Designing a minibinder against a Sphingomonas OsmC family protein

How can a helical binder hold a surface made mostly of loops? This site on an OsmC family protein from Sphingomonas mixes hydrophobic side chains with charged groups and exposed backbone. Covering the former is favorable, but any polar group that loses its water needs a new partner.

Target sequence: MIRTLHEEPAPASAQTAGETAVAEATGEGLYQVRVRTGGHSFLMDEPIDYGGLATGPNPFDLLRAALGACTLMTMKLYAQRKGWTLDRLRVHVTHSKGSAGARDRFDRVIELGDVTEEQREGLLRIAQRCPVHLLLDRGADVTVSLADAAVAA

Starting binder, 90 residues: SSPASRAEAEALYVEVRALFAEVKRLAKGLAQVPDEDKRESRQSIFRRAIKFYRKIEAKRASGDVGGAVKILKRGRFYYKSVIAIFRRPN

This is the structural model for those sequences.
Amino acid sequence: MIRTLHEEPAPASAQTAGETAVAEATGEGLYQVRVRTGGHSFLMDEPIDYGGLATGPNPFDLLRAALGACTLMTMKLYAQRKGWTLDRLRVHVTHSKGSAGARDRFDRVIELGDVTEEQREGLLRIAQRCPVHLLLDRGADVTVSLADAAVAA
Amino acid sequence: SSPASRAEAEALYVEVRALFAEVKRLAKGLAQVPDEDKRESRQSIFRRAIKFYRKIEAKRASGDVGGAVKILKRGRFYYKSVIAIFRRPN
């Protein structure tokens, strides 16, 4: 199902030309890809066992990483606004494939240092409101199209 | 493990060791690759080649002959691929 995008959704105040991610095969090995996004450049790949060169994380590595990082950043911002110092904060993310039409699962385990019960409760609550969590929980429309060769020239 | 399996593991190890030696020899020229993205890619490939070789050595040292044969067959294919990449013109 391909949509003609003559009208963009209203921006969440963050979408600009610089927010496009570009992934391009490097020509080095079967799976190696250079990704340019947010002013950064890095390699993605597949494990050696899957015929890759292991020169970077694979796509699901980054999905887990994005959720973990978003969770951690959200918790840190919340703690900062409350005047709380968090000594140790780590977020562990796993992913499980859904079976027979069931949704996939992402599970997070959060390491906190010594915190009060108020801090623990508030931090756990805000972790469930990070933007990536909300996106994954809500889902999204996902489309694909081919670039027009005349535009590329 | 059987004597045949031990012999197979040793033959594969000799082959993989020679392939990794060639990877190391070719890697001496990686700093001279003029394109920055290609240079970064090949240096990353070399770092992973070193890490994988260490995994092969650890498996061999573990005494798991069947596991050693498996990882060495994967290594043979892998190091041939790395060599092919490093031999491409800059």

All structures and outcomes here come from computed models of the interface, not from measurements. Each mutant is built on the working design, the best so far, and compared with it.

1. What does one extra methylene do in D37E? Asp37, on binder helix 2, rests against target Arg34 and forms salt bridges with it and target Arg36. Result: The modelled interaction is essentially unchanged, and Asp37 stays. Glu37 makes the same contacts, suggesting that these flexible arginines accommodate either length of acid.

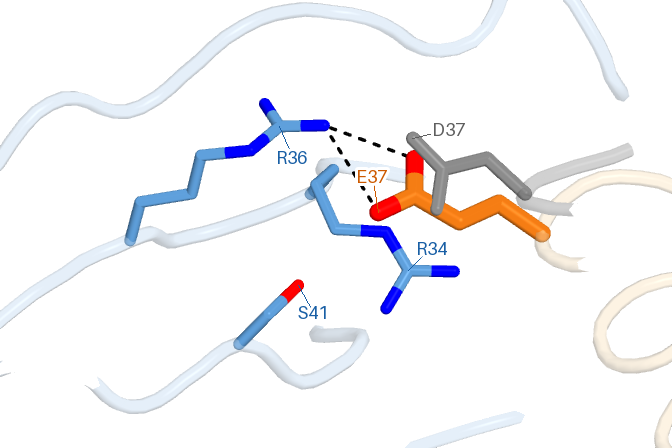
D37E beside target Arg34, Arg36 and Ser41, with the old side chain gray, the new one orange and target residues blue. Dashes in these pictures mark polar contacts in a single prediction; the discussion ignores those that don't recur across predictions.

2. What follows when Y78Q exchanges a ring for an amide? Tyr78, on binder helix 3, lies against target Ile48 and Leu53. Result: The mutant is predicted to bind far worse, and Tyr78 is retained. No reliable bound arrangement emerges, but glutamine probably lacks the broad nonpolar face needed to cover these aliphatic side chains.

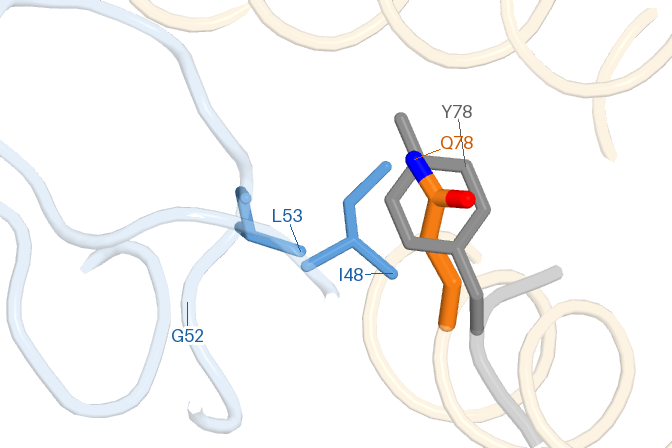
Y78Q with target Ile48, Gly52 and Leu53.

3. How does the complex respond to R42Y? Arg42, on binder helix 2, leans on target Glu28 and pairs with its charge. Result: The modelled interface deteriorates sharply, so Arg42 remains. The binder's placement becomes uncertain; neutral tyrosine cannot form the salt bridge, and its rigid ring may also fit poorly.

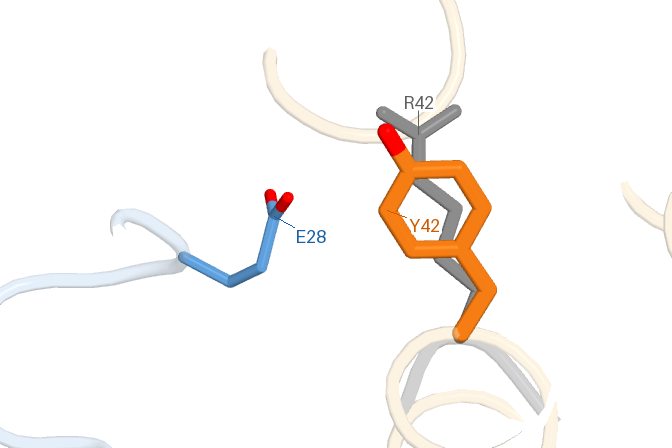
R42Y beside target Glu28.

4. What should we expect from I45H? Ile45, on binder helix 2, touches target Leu53 and Thr55. Result: The mutation is predicted to destabilize the complex greatly and is dropped. Histidine's contacts cannot be assigned with confidence, though a polar ring is plausibly a poor match for the leucine and the threonine methyl group.

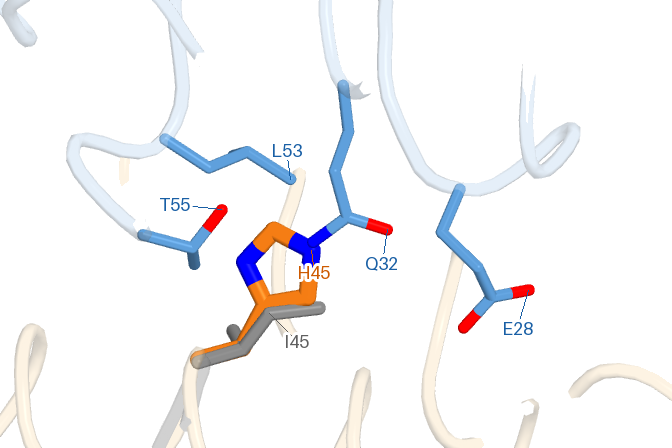
I45H laid onto the earlier design's pose, with target Glu28, Gln32, Leu53 and Thr55.

5. What happens when R48N/S81Q puts an amide on each of these helices? Binder Arg48, on helix 2, contacts target Ala54 and Thr55 and hydrogen-bonds to the Ala54 backbone; binder Ser81, on helix 3, has no consistent partner. Result: The modelled interaction gets stronger, and this becomes the working design. Asn48 touches target Ala54 and bonds to the backbone there and at Leu53. Gln81 bonds to the backbone of target Leu30 and lies against Leu53. Elsewhere, binder Phe77 meets target Leu30, while binder Glu40 loses its salt bridge to target Arg34. Amides likely suit the exposed loop backbone, although this comparison cannot divide the credit.

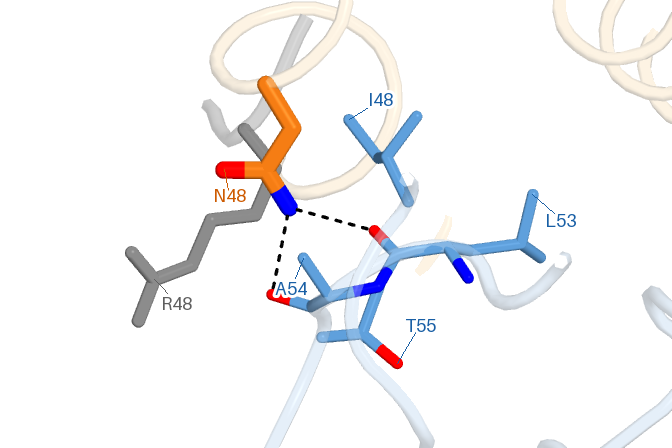
R48N with target Ile48, Leu53, Ala54 and Thr55.

6. What comes of removing opposite charges with D37Y/K38N? Binder Asp37 pairs with target Arg34 and Arg36, while binder Lys38 only grazes target Glu28. Result: This mutant is predicted to bind worse and is set aside. Tyr37 still rests on Arg34, without the salt bridges, and Asn38 remains marginal. Lost charge pairing is a plausible cause, but either mutation could contribute.

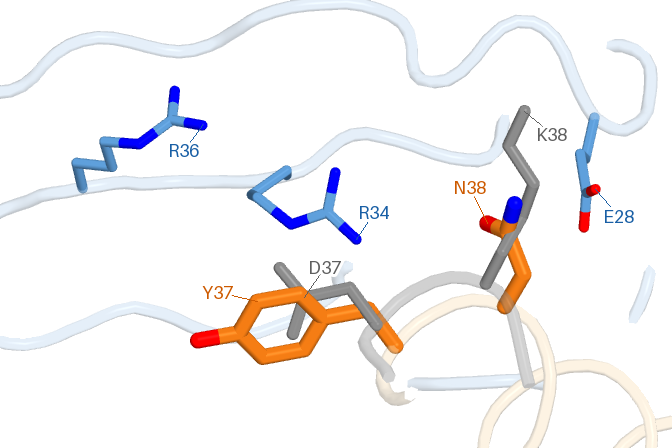
D37Y/K38N with target Glu28, Arg34 and Arg36.

7. Where do the shorter side chains of R42N/Q81S lead? Binder Arg42 forms a salt bridge with target Glu28, and binder Gln81 engages target Leu53 and the Leu30 backbone. Result: The modelled interaction gets weaker, and neither mutation is kept. Neither new residue holds a lasting contact; binder Asn48 also loses its bond to target Leu53, and binder Phe77 leaves Leu30. Binder Lys38 and Glu40 gain salt bridges to target Glu28 and Arg34, respectively, and binder Ser44 meets target Thr55, but these apparently do not compensate.

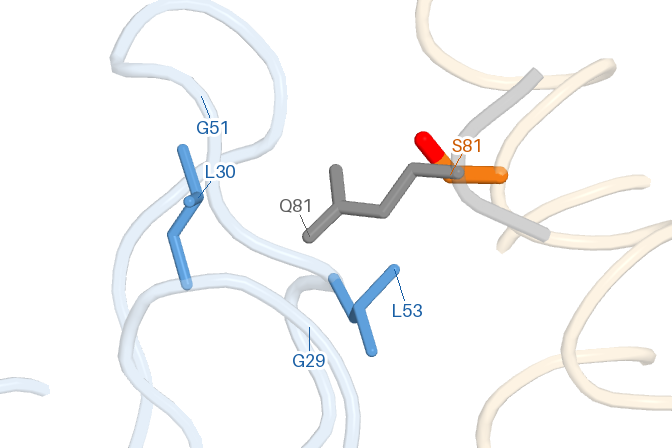
Q81S with target Gly29, Leu30, Gly51 and Leu53.

8. How does a small hydroxyl side chain fare in I45S? Binder Ile45 sits against target Leu53 and Thr55. Result: The modelled interface deteriorates, so Ile45 stays. Serine only brushes those residues. Together with the histidine mutant, this suggests a need for nonpolar bulk here.

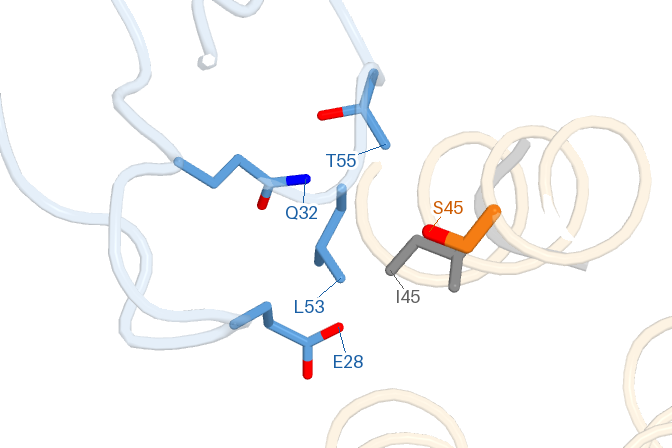
I45S with target Glu28, Gln32, Leu53 and Thr55.

9. What does a long, charged side chain do in S41R? Ser41, on binder helix 2, hydrogen-bonds to target Gln32. Result: Binding is predicted to be much worse, and Ser41 is kept. The model offers no dependable placement for the binder. Arginine may be too large for a space where serine makes its short-range bond.

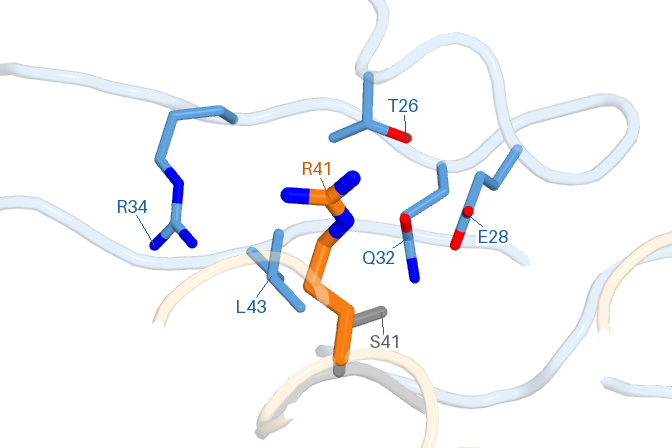
S41R with target Thr26, Glu28, Gln32, Arg34 and Leu43.

10. What is the effect of D37L/Q81H? Binder Asp37 pairs with target Arg34 and Arg36; binder Gln81 bonds to the backbone of target Leu30 and touches Leu53. Result: The pair is predicted to destabilize the complex severely and is discarded. The new geometry is unresolved. Leucine removes a charge and histidine may not reproduce glutamine's reach, but their effects cannot be separated.

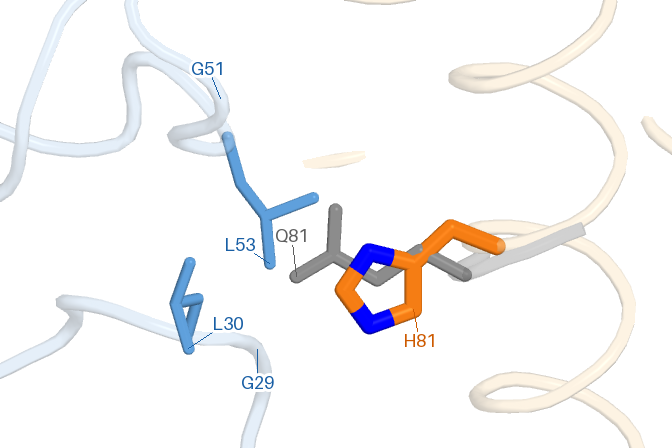
Q81H with target Gly29, Leu30, Gly51 and Leu53.

11. What if N48I/I85R makes one position nonpolar and another charged? Binder Asn48 bonds to the backbone of target Leu53 and Ala54, while Ile85, on binder helix 3, contacts target Glu28 and Leu53. Result: The modelled interaction gets far weaker, and the working design stands. Without a trustworthy structure, we can only suspect causes: isoleucine's side chain cannot hydrogen-bond, and arginine may bring charge too near Leu53, despite the neighboring glutamate.

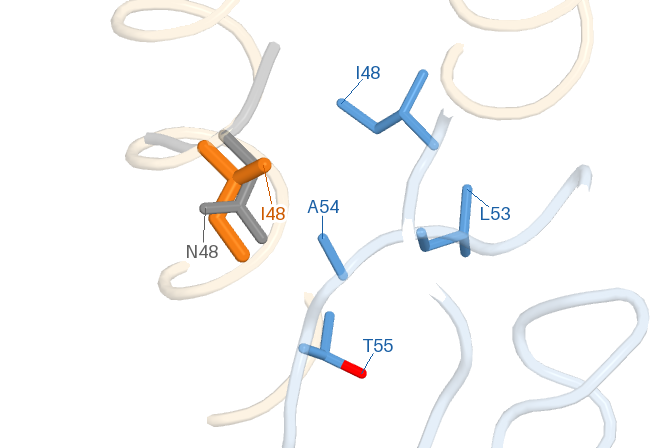
N48I with target Ile48, Leu53, Ala54 and Thr55.

12. How does S41Y/F52Q, adding one ring and removing another, turn out? Binder Ser41 bonds to target Gln32, and Phe52, on binder helix 2, lies against target Ile48. Result: The modelled interface deteriorates greatly, and both mutations are dropped. No convincing binding mode appears. Crowding at binder position 41 would agree with the arginine mutant, but uncovering target Ile48 could matter as much.

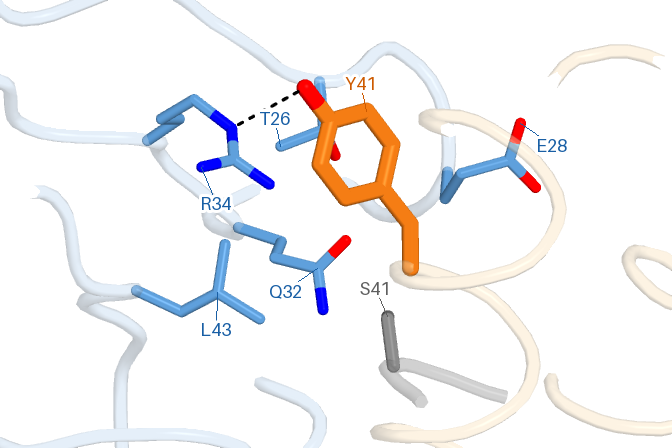
S41Y with target Thr26, Glu28, Gln32, Arg34 and Leu43.

13. What does an aromatic ring bring in N48F? Binder Asn48 touches target Ala54 and bonds to the backbone of Leu53 and Ala54. Result: The mutant is predicted to bind far worse, so Asn48 remains. The ring's position is uncertain. Arginine and asparagine can both donate side-chain hydrogen bonds here, whereas phenylalanine and isoleucine cannot, which suggests that this loop needs a donor.

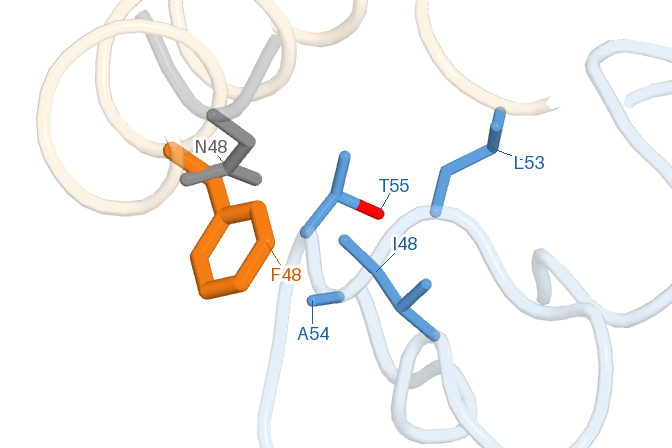
N48F with target Ile48, Leu53, Ala54 and Thr55.

14. What changes when Y78F removes a hydroxyl? Binder Tyr78 contacts target Ile48 and Leu53. Result: The mutation is predicted to stabilize the complex and joins the working design. Phe78 keeps those contacts and binder Phe77 gains one with target Gly51, although binder Asp37 loses its salt bridges to target Arg34 and Arg36. Set beside Y78Q, this suggests that the ring is what matters, and that the patch prefers it wholly nonpolar.

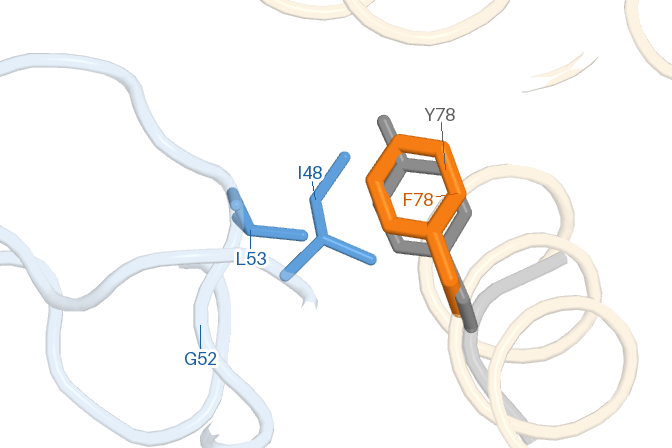
Y78F with target Ile48, Gly52 and Leu53.

15. What happens when R74I trades charge for a branched hydrocarbon? Arg74, on binder helix 3, touches target Ile48 and Asp49 and bonds to the Asp49 backbone. Result: The modelled interface improves, and Ile74 is carried forward. It retains only the contact with target Ile48, so the contacts alone do not explain the gain. A compact nonpolar side chain may cost less to dehydrate and immobilize there.

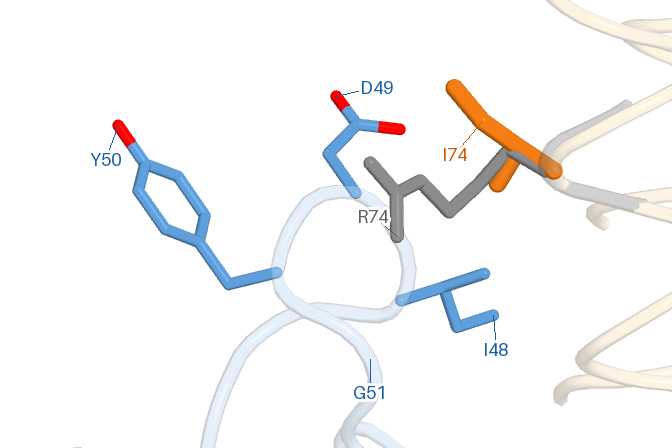
R74I with target Ile48, Asp49, Tyr50 and Gly51.

The best design overall carries R48N/R74I/Y78F/S81Q. It is predicted to bind far better than the start, with a confidently modelled interface.

Final sequence: SSPASRAEAEALYVEVRALFAEVKRLAKGLAQVPDEDKRESRQSIFRNAIKFYRKIEAKRASGDVGGAVKILKIGRFFYKQVIAIFRRPN

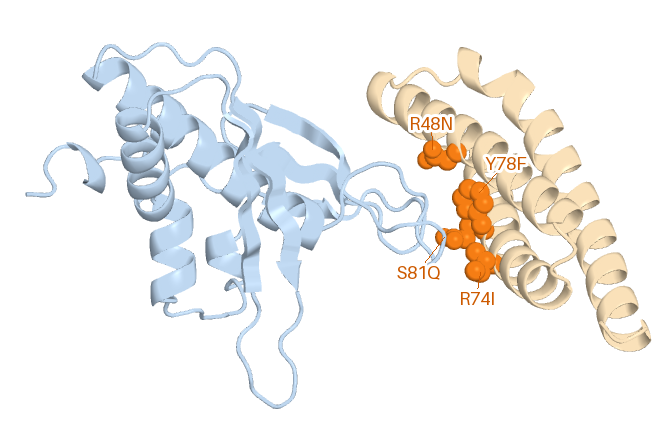
The whole final complex, with the target pale blue, the binder pale orange and side chains that differ from the start as orange spheres.

What, then, does this target want? The predictions favor nonpolar cover for its hydrophobic loop residues. Binder Phe52, Ile74 and Phe78 gather around target Ile48; binder Ile45, Phe78 and Ile85 meet target Leu53; and binder Phe77 lies against target Leu30 and Gly51.

Alongside that cover, they favor amides at binder positions 48 and 81, adopted as a pair. In the final model, Asn48 bonds to the target backbone at Leu53 and Ala54, and Gln81 at Leu30 and Gly51. The binder's small Ser41 bonds to target Gln32, its positive Arg42 pairs with target Glu28, and its loop residue Arg88 bonds to the backbone of target Gly27. Either acid appears acceptable at binder position 37, though its salt bridges are absent from the final model.

The predictions argue against polar replacements for binder Ile45, loss of the ring at 78, a large side chain at 41, loss of positive charge at 42 and hydrophobic side chains at 48.